Side-chain replacements in a minibinder against mistletoe lectin 4

The target was the ricin B-type lectin domain of beta-galactoside-specific lectin 4 from Viscum album.

Target sequence: SEPTVRIVGRNGMNVDVRDDDFHDGNQIQLWPSKSNNDPNQLWTIKRDGTIRSNGSCLTTYGYTAGVYVMIFDCNTAVREATIWQIWGNGTIINPRSNLALAASSGIKGTTLTVQTLDYTLGQGWLAG

Starting minibinder sequence: MWEAEIRSVKLPPEKERELIELVREMPPSERKLRRKVRKKVEEARKAGSPEERERLIDQALKMLRYHRIMR

Co-folded model of the target and the binder:
């Protein structure tokens, strides 16, 4: 199945498409749960390895630690930049780079990045 | 022809130069990317404010920079 879920991590905050703006390249942020059904905190975990909000893909900007994560059209993005594995321990990994989805600060509005695995709370996510 | 369309947007010189360079470097096989970028340029030409114009072009630059980096 391909469930649509919130992805919740550091300080109980969500993987969130900044400002509900789905333009290609817009940054993904850490943001408190909204009480509405806006799609920007809802992610469909696809069998093809993509994680999609409003039909667009969670996408790493590159394969170097510290680069930001963005929303991007799944069909025009570099394919391997849109692929993620969710491990049982809560780590969300881009296999191409071997880097983990990370909130390097616990402050709302913090841009999410990919980082070298460090098993901190900033890299622990619950999809569901 | 693309270059004339980009120049008509009246961007800051640095951004205009970068956009033209990145568009020139785009591989011919990237048809979907080309279409998306051209659409952003067309929207920017019709923008009602300099701020909206620049925002739309920044989105196009972001797409092009990403694809250059990942090549």
């Amino acid at each position: 199945s391909e469930p649509t879920v919130r992805i919740v991590g550091r300080n109980g905050m969500n993987v969130d498409v900044r400002d509900d703006d789905f333009h290609d390249g817009n940054q993904i942020q850490l943001w408190p749960s909204k009480s509405n059904n806006d799609p920007n905190q809802l992610w469909t975990i696809k069998r093809d390895g993509t994680i999609r909000s409003n039909g667009s893909c969670l996408t790493t900007y590159g394969y170097t630690a510290g680069v930001y994560v963005m929303i991007f059209d799944c069909n025009t993005a570099v394919r391997e930049a849109t692929i993620w594995q969710i491990w049982g321990n809560g780590t969300i990994i881009n296999p191409r780079s071997n880097l983990a989805l990370a909130a390097s600060s616990g402050i709302k509005g913090t841009t999410l990045t990919v980082q070298t695995l460090d098993y901190t709370l900033g890299q622990g996510w619950l999809a569901g | 022809m693309w270059e004339a369309e980009i120049r008509s947007v009246k961007l800051p010189p640095e951004k205009e130069r970068e956009l033209i360079e990145l568009v020139r470097e785009m591989p011919p096989s990237e048809r979907k990317l080309r279409r998306k970028v051209r659409k952003k340029v067309e929207e920017a030409r019709k923008a009602g404010s300099p701020e909206e114009r620049e925002r739309l072009i920044d989105q196009a630059l972001k797409m092009l920079r990403y694809h250059r980096i990942m090549r």

Nothing here was measured, and every structure and effect on binding is a computed prediction.

The first round tried M70A, and with that replacement the binder was predicted to underperform the starting design. Binder M70, on the fourth helix, had lain against the target's loop residues G62, Y63 and V78. With alanine there, the binder could not be placed reliably, probably because a methyl group cannot reach across the surface that methionine covered. M70 stayed.

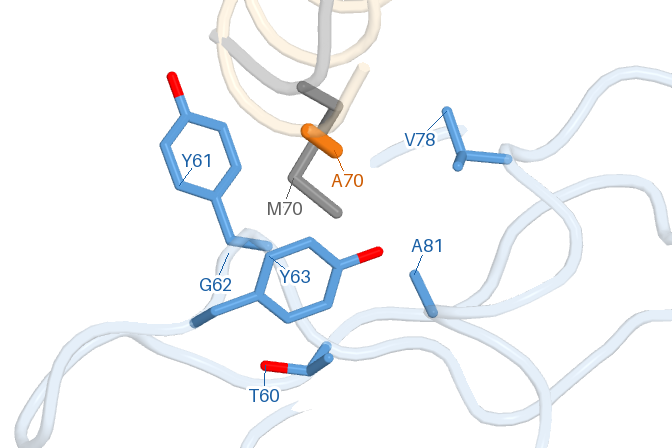
Binder M70A, with the old side chain gray, the new one orange, and target residues including Y61, G62, Y63 and V78 blue. Dashes in these pictures mark polar contacts in a single prediction; the description keeps to bonds found in a majority of the models.

In round two, K32L was classed as lowering predicted affinity. The lysine, on the binder's third helix, had rested against target T76, and the leucine variant had no well-defined binding mode. This polar stretch of target loop may suit a flexible, charged side chain better than a branched hydrocarbon. The replacement was dropped.

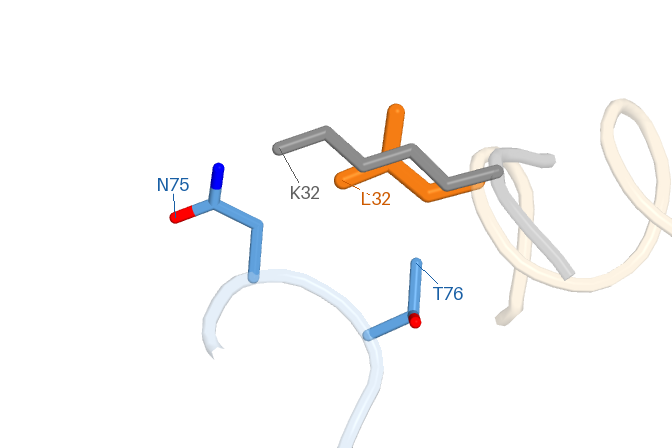
Binder K32L beside target N75 and T76.

With R65I, in round three, predicted binding weakened. The arginine, on the fourth helix, had only grazed target Y61, yet isoleucine left the binder's position uncertain. So marginal a contact did not explain the loss. The starting sequence remained the best design so far.

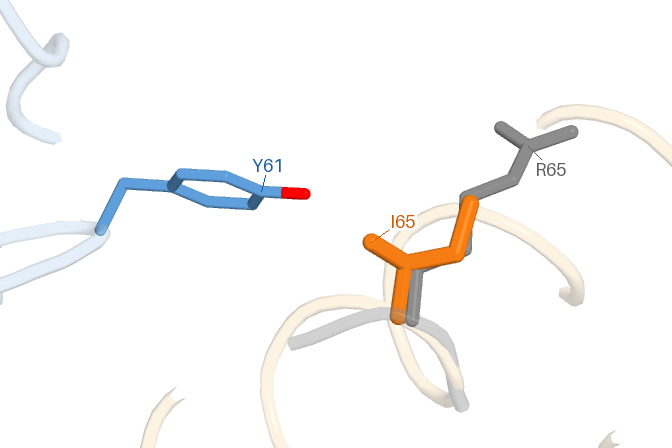
Binder R65I near target Y61.

Round four combined R55K, Q59R, Y66W and I69H, all on the fourth helix, and predicted binding improved. Binder Y66 had sat against target T59, Y61, M70, F72 and V78, with a hydrogen bond to the V78 backbone. Tryptophan kept those neighbours, extended to target A77 and A81, and bonded to the Y61 backbone instead. An indole is a plausible match for such a largely hydrophobic patch, offering a broad face and an NH donor. Binder R59 kept the glutamine's packing against target H23 and added a hydrogen bond to it. Binder H69 leaned on target Y61 as the isoleucine had, while K55 gave up a glancing contact with target D21.

Elsewhere, binder K32 shifted from target T76 to N75, binder H67 and M70 picked up target V78 and Y61 respectively, and binder M63 lost target D24. No single replacement could be credited, and all four were carried forward in the best design so far.

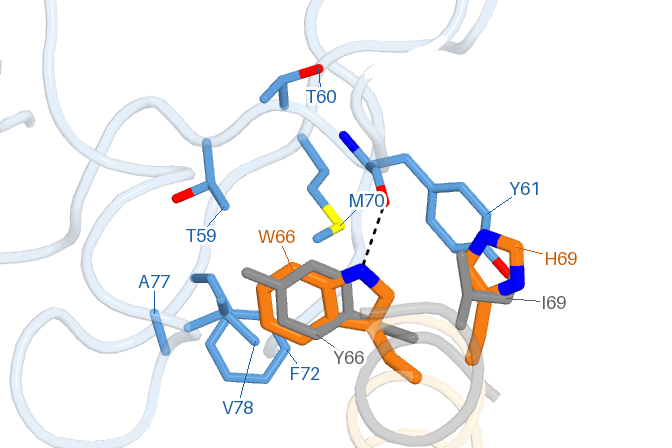
Binder Y66W and I69H among target residues including Y61, M70, F72 and V78.

Round five tried K32L on this new background, and the binder carrying it was expected to fall short of the best design so far. The lysine had now been touching target N75, and without it there was again no dependable placement. Its polarity or its reach seemed to matter whichever loop residue it met, and it was retained.

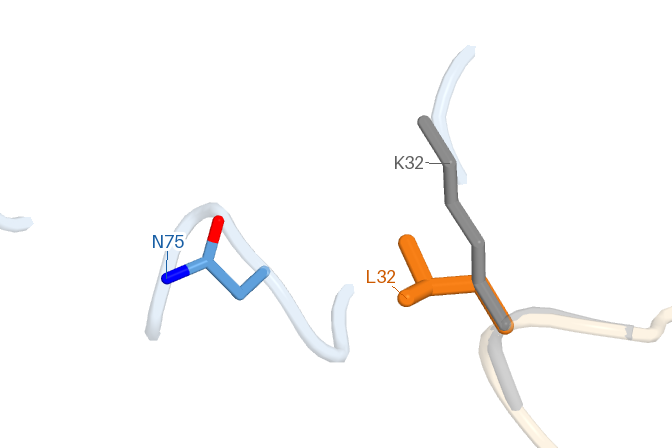
Binder K32L near target N75, with the old binder superimposed on the new pose.

Round six, W66L, came out as a large reduction in predicted affinity. The tryptophan had spanned the target's strand residues T59, M70 and F72 and the neighbouring loops, and no convincing complex emerged with leucine. Hydrophobicity alone was apparently insufficient, since leucine is smaller and has neither a flat ring nor a side-chain hydrogen-bond donor. W66 stayed.

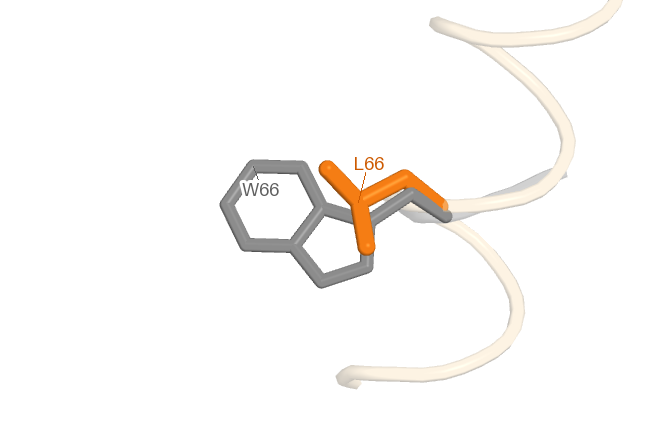
Binder W66L, with the old binder superimposed on the new pose.

With W66Y, in round seven, predicted binding held about steady. Tyrosine still covered target Y61, M70, F72 and V78, though not T59, A77 or A81, and its hydrogen bond went to the backbone of target T60. Binder H69 took up a bond to the target Y61 backbone, while binder K32 lost target N75 and binder M70 lost target Y61. Either aromatic donor therefore seemed to serve, which suggested that tryptophan alone had not produced the gain in round four. The best design so far kept W66.

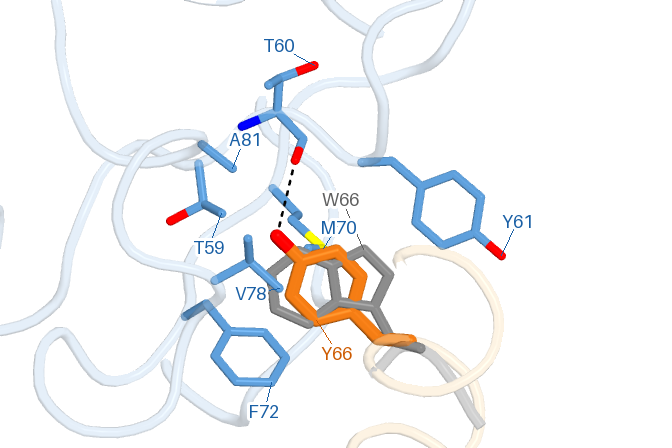
Binder W66Y among target residues including T60, Y61, M70, F72 and V78.

Round eight brought in S29G, K36W, W66R and H69E, and modelled binding worsened sharply. Binder S29, in a loop, had made no lasting contact, but K36, on the third helix, had formed salt bridges with target D24 and D73. The set removed that positive charge and put charged residues at positions 66 and 69, which had faced the hydrophobic patch and target Y61. Any of these changes could have hurt, but the binder's position was too uncertain to say more, and the set was discarded.

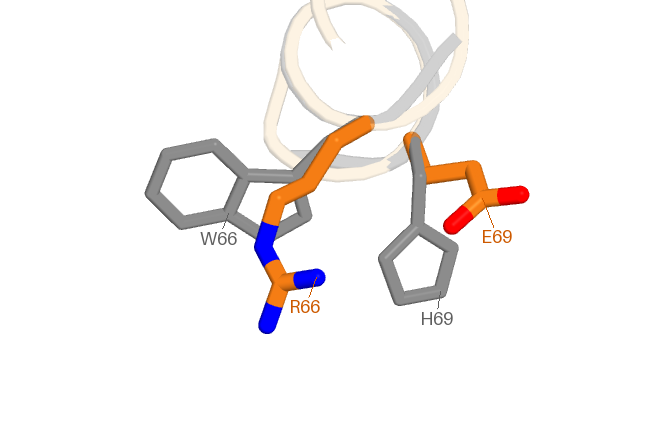
Binder W66R and H69E, with the old binder superimposed on the new pose.

Carrying L33Q, R59T, W66S and M70H, the binder of round nine was predicted to fall far behind the best design so far. Binder L33, on the third helix, had only brushed target T76, whereas R59 had bonded to target H23, and W66 and M70 had both rested on target Y61 and V78. The variant found no clear seat on the target. Losing the ring at position 66 was a likely contributor, given the leucine result, but the effects could not be separated. None of the replacements was kept.

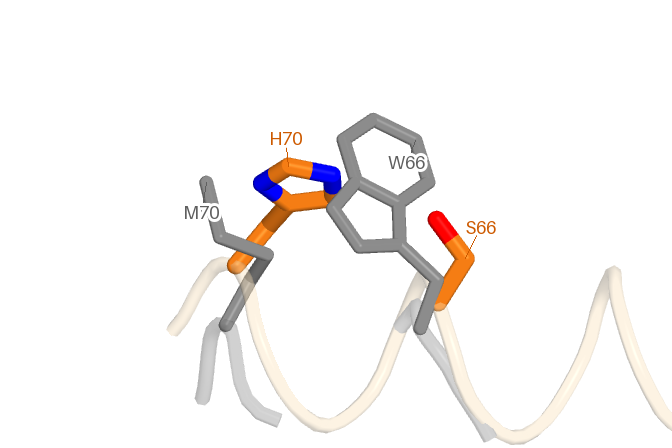
Binder W66S and M70H, with the old binder superimposed on the new pose.

In round ten, E30L was classed as raising predicted affinity. Neither glutamate nor leucine at this binder loop position touched the target consistently, so the contacts offered no explanation. Removing a negative charge might have helped against a site bearing aspartates, or altered the loop leading into the third helix, but both ideas were conjecture. L30 joined the best design so far.

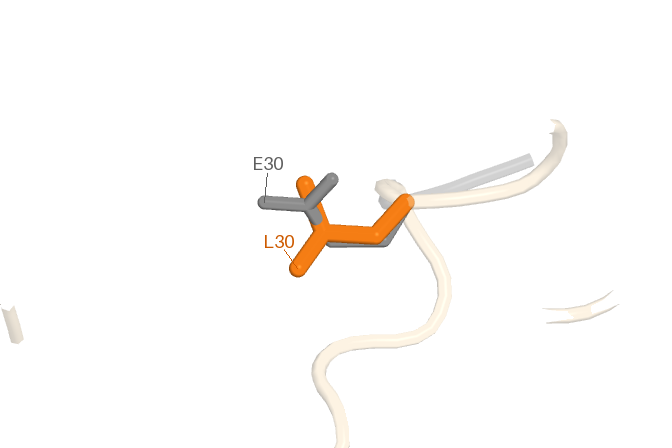
The E30L replacement in the binder.

With K32L added to that design in round eleven, predicted binding weakened greatly. The lysine had still been lying against target N75, and the leucine variant once more lacked a trustworthy placement. The replacement had now lost ground on three backgrounds, more than the lysine's modest contact would have suggested. K32 stayed.

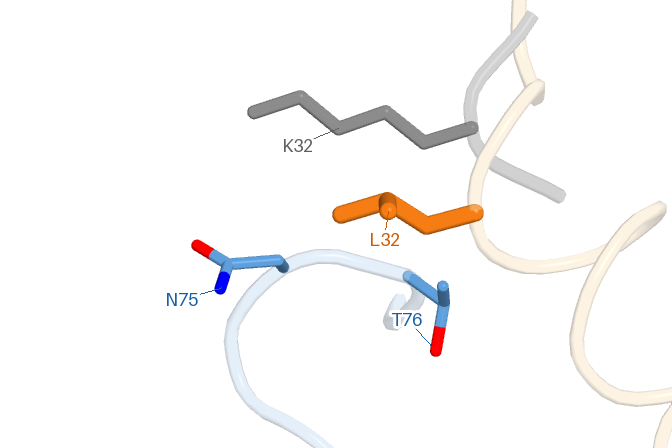
Binder K32L beside target N75 and T76.

Round twelve combined R59E, M63G, W66R and H67R, and computed binding became much worse. These changes ran along the contact face of the fourth helix. Besides R59 at target H23 and W66 in the hydrophobic patch, they removed binder M63, which had leaned on target F72, and binder H67, which had bonded to the target T76 backbone and touched V78. No reliable complex was obtained. Glycine may also have loosened the helix, although no one change could be blamed, and all were dropped.

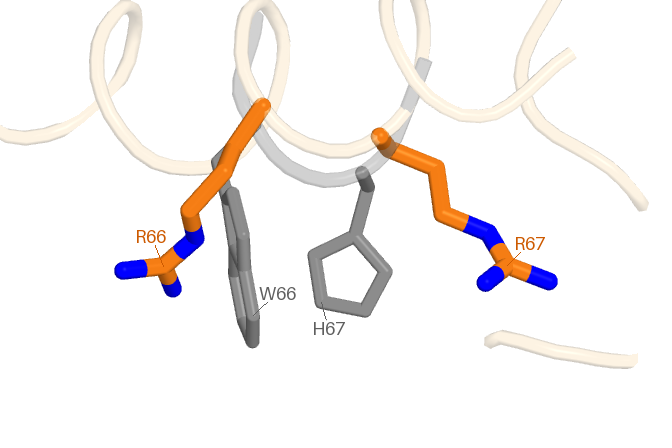
Binder W66R and H67R, with the old binder superimposed on the new pose.

With K36W as its only replacement, the binder of round thirteen was expected to underperform the best design so far by a wide margin. Tryptophan kept the lysine's contact with target T76 but lost the salt bridges to D24 and D73. Binder R59 also came away from target H23, and W66 from target A81, while K32 gained a hydrogen bond to target N75. The likeliest reading was that these acidic loops favoured a countercharge, which aromatic bulk could not supply. K36 was retained.

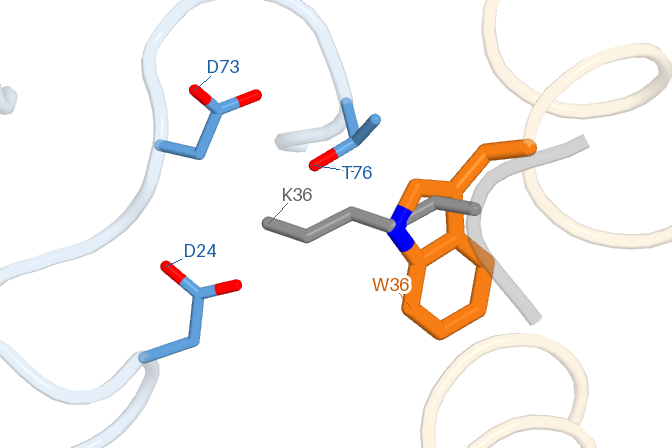
Binder K36W with target D24, D73 and T76.

Round fourteen, H69V, came out as reducing predicted affinity. The histidine had lain against target Y61, while valine made no persistent contact. Binder R59 also lost its hydrogen bond to target H23, although K36 gained one to target T76. Since isoleucine had reached Y61 in the starting design, valine's short reach seemed a likelier cause than its lack of a ring. H69 stayed.

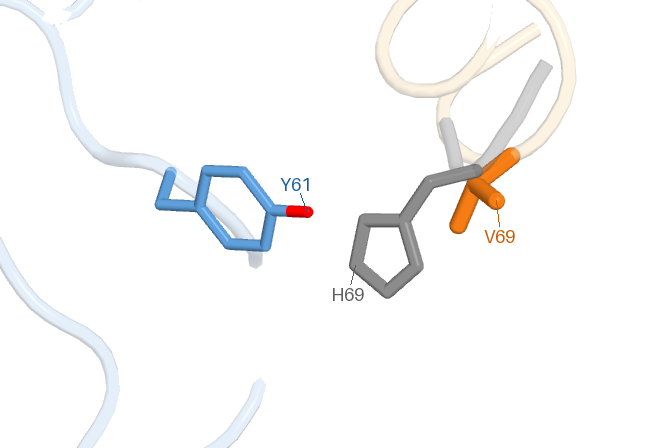
Binder H69V beside target Y61.

With W2M, in round fifteen, predicted binding improved. This position lay on the binder's first helix, where neither side chain had a stable contact with the target, so the interface did not account for the gain. The replacement was kept.

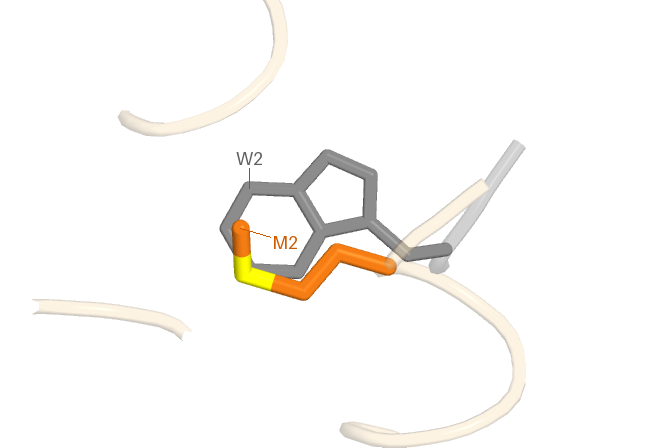
The W2M replacement in the binder.

The best design overall carried W2M, E30L, R55K, Q59R, Y66W and I69H. It was predicted to bind far better than the starting design, with moderate confidence in the modelled interface.

Final sequence: MMEAEIRSVKLPPEKERELIELVREMPPSLRKLRRKVRKKVEEARKAGSPEEREKLIDRALKMLRWHRHMR

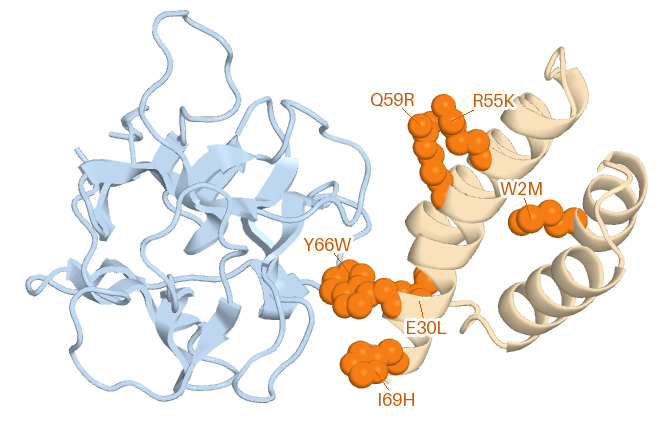
The whole final complex, with the target pale blue, the binder pale orange, and side chains that differ from the start as orange spheres.

Against this target, the predictions favoured a helix presenting a large aromatic residue at binder position 66 to the patch around target Y61, M70, F72 and V78. Tryptophan and tyrosine, each able to hydrogen-bond to the target backbone, did about equally well. Beside it they favoured side chains long enough to reach the target loops, namely methionine at 70 over alanine and histidine at 69 over valine. Binder R59 at target H23, K62 at target G25, M63 at target F72 and H67 at target T76 and V78 completed that face, although none was tested alone.

On the binder's third helix, the predictions favoured lysine at 36 to pair with target D24 and D73, and lysine at 32 beside target N75. Leucine at binder position 30 and methionine at 2 also helped, for reasons the contacts did not reveal. The changes to avoid, on this computed evidence, were giving up the aromatic ring at 66, shortening the side chains at 69 or 70, and exchanging either K32 or K36 for a bulky hydrophobic residue.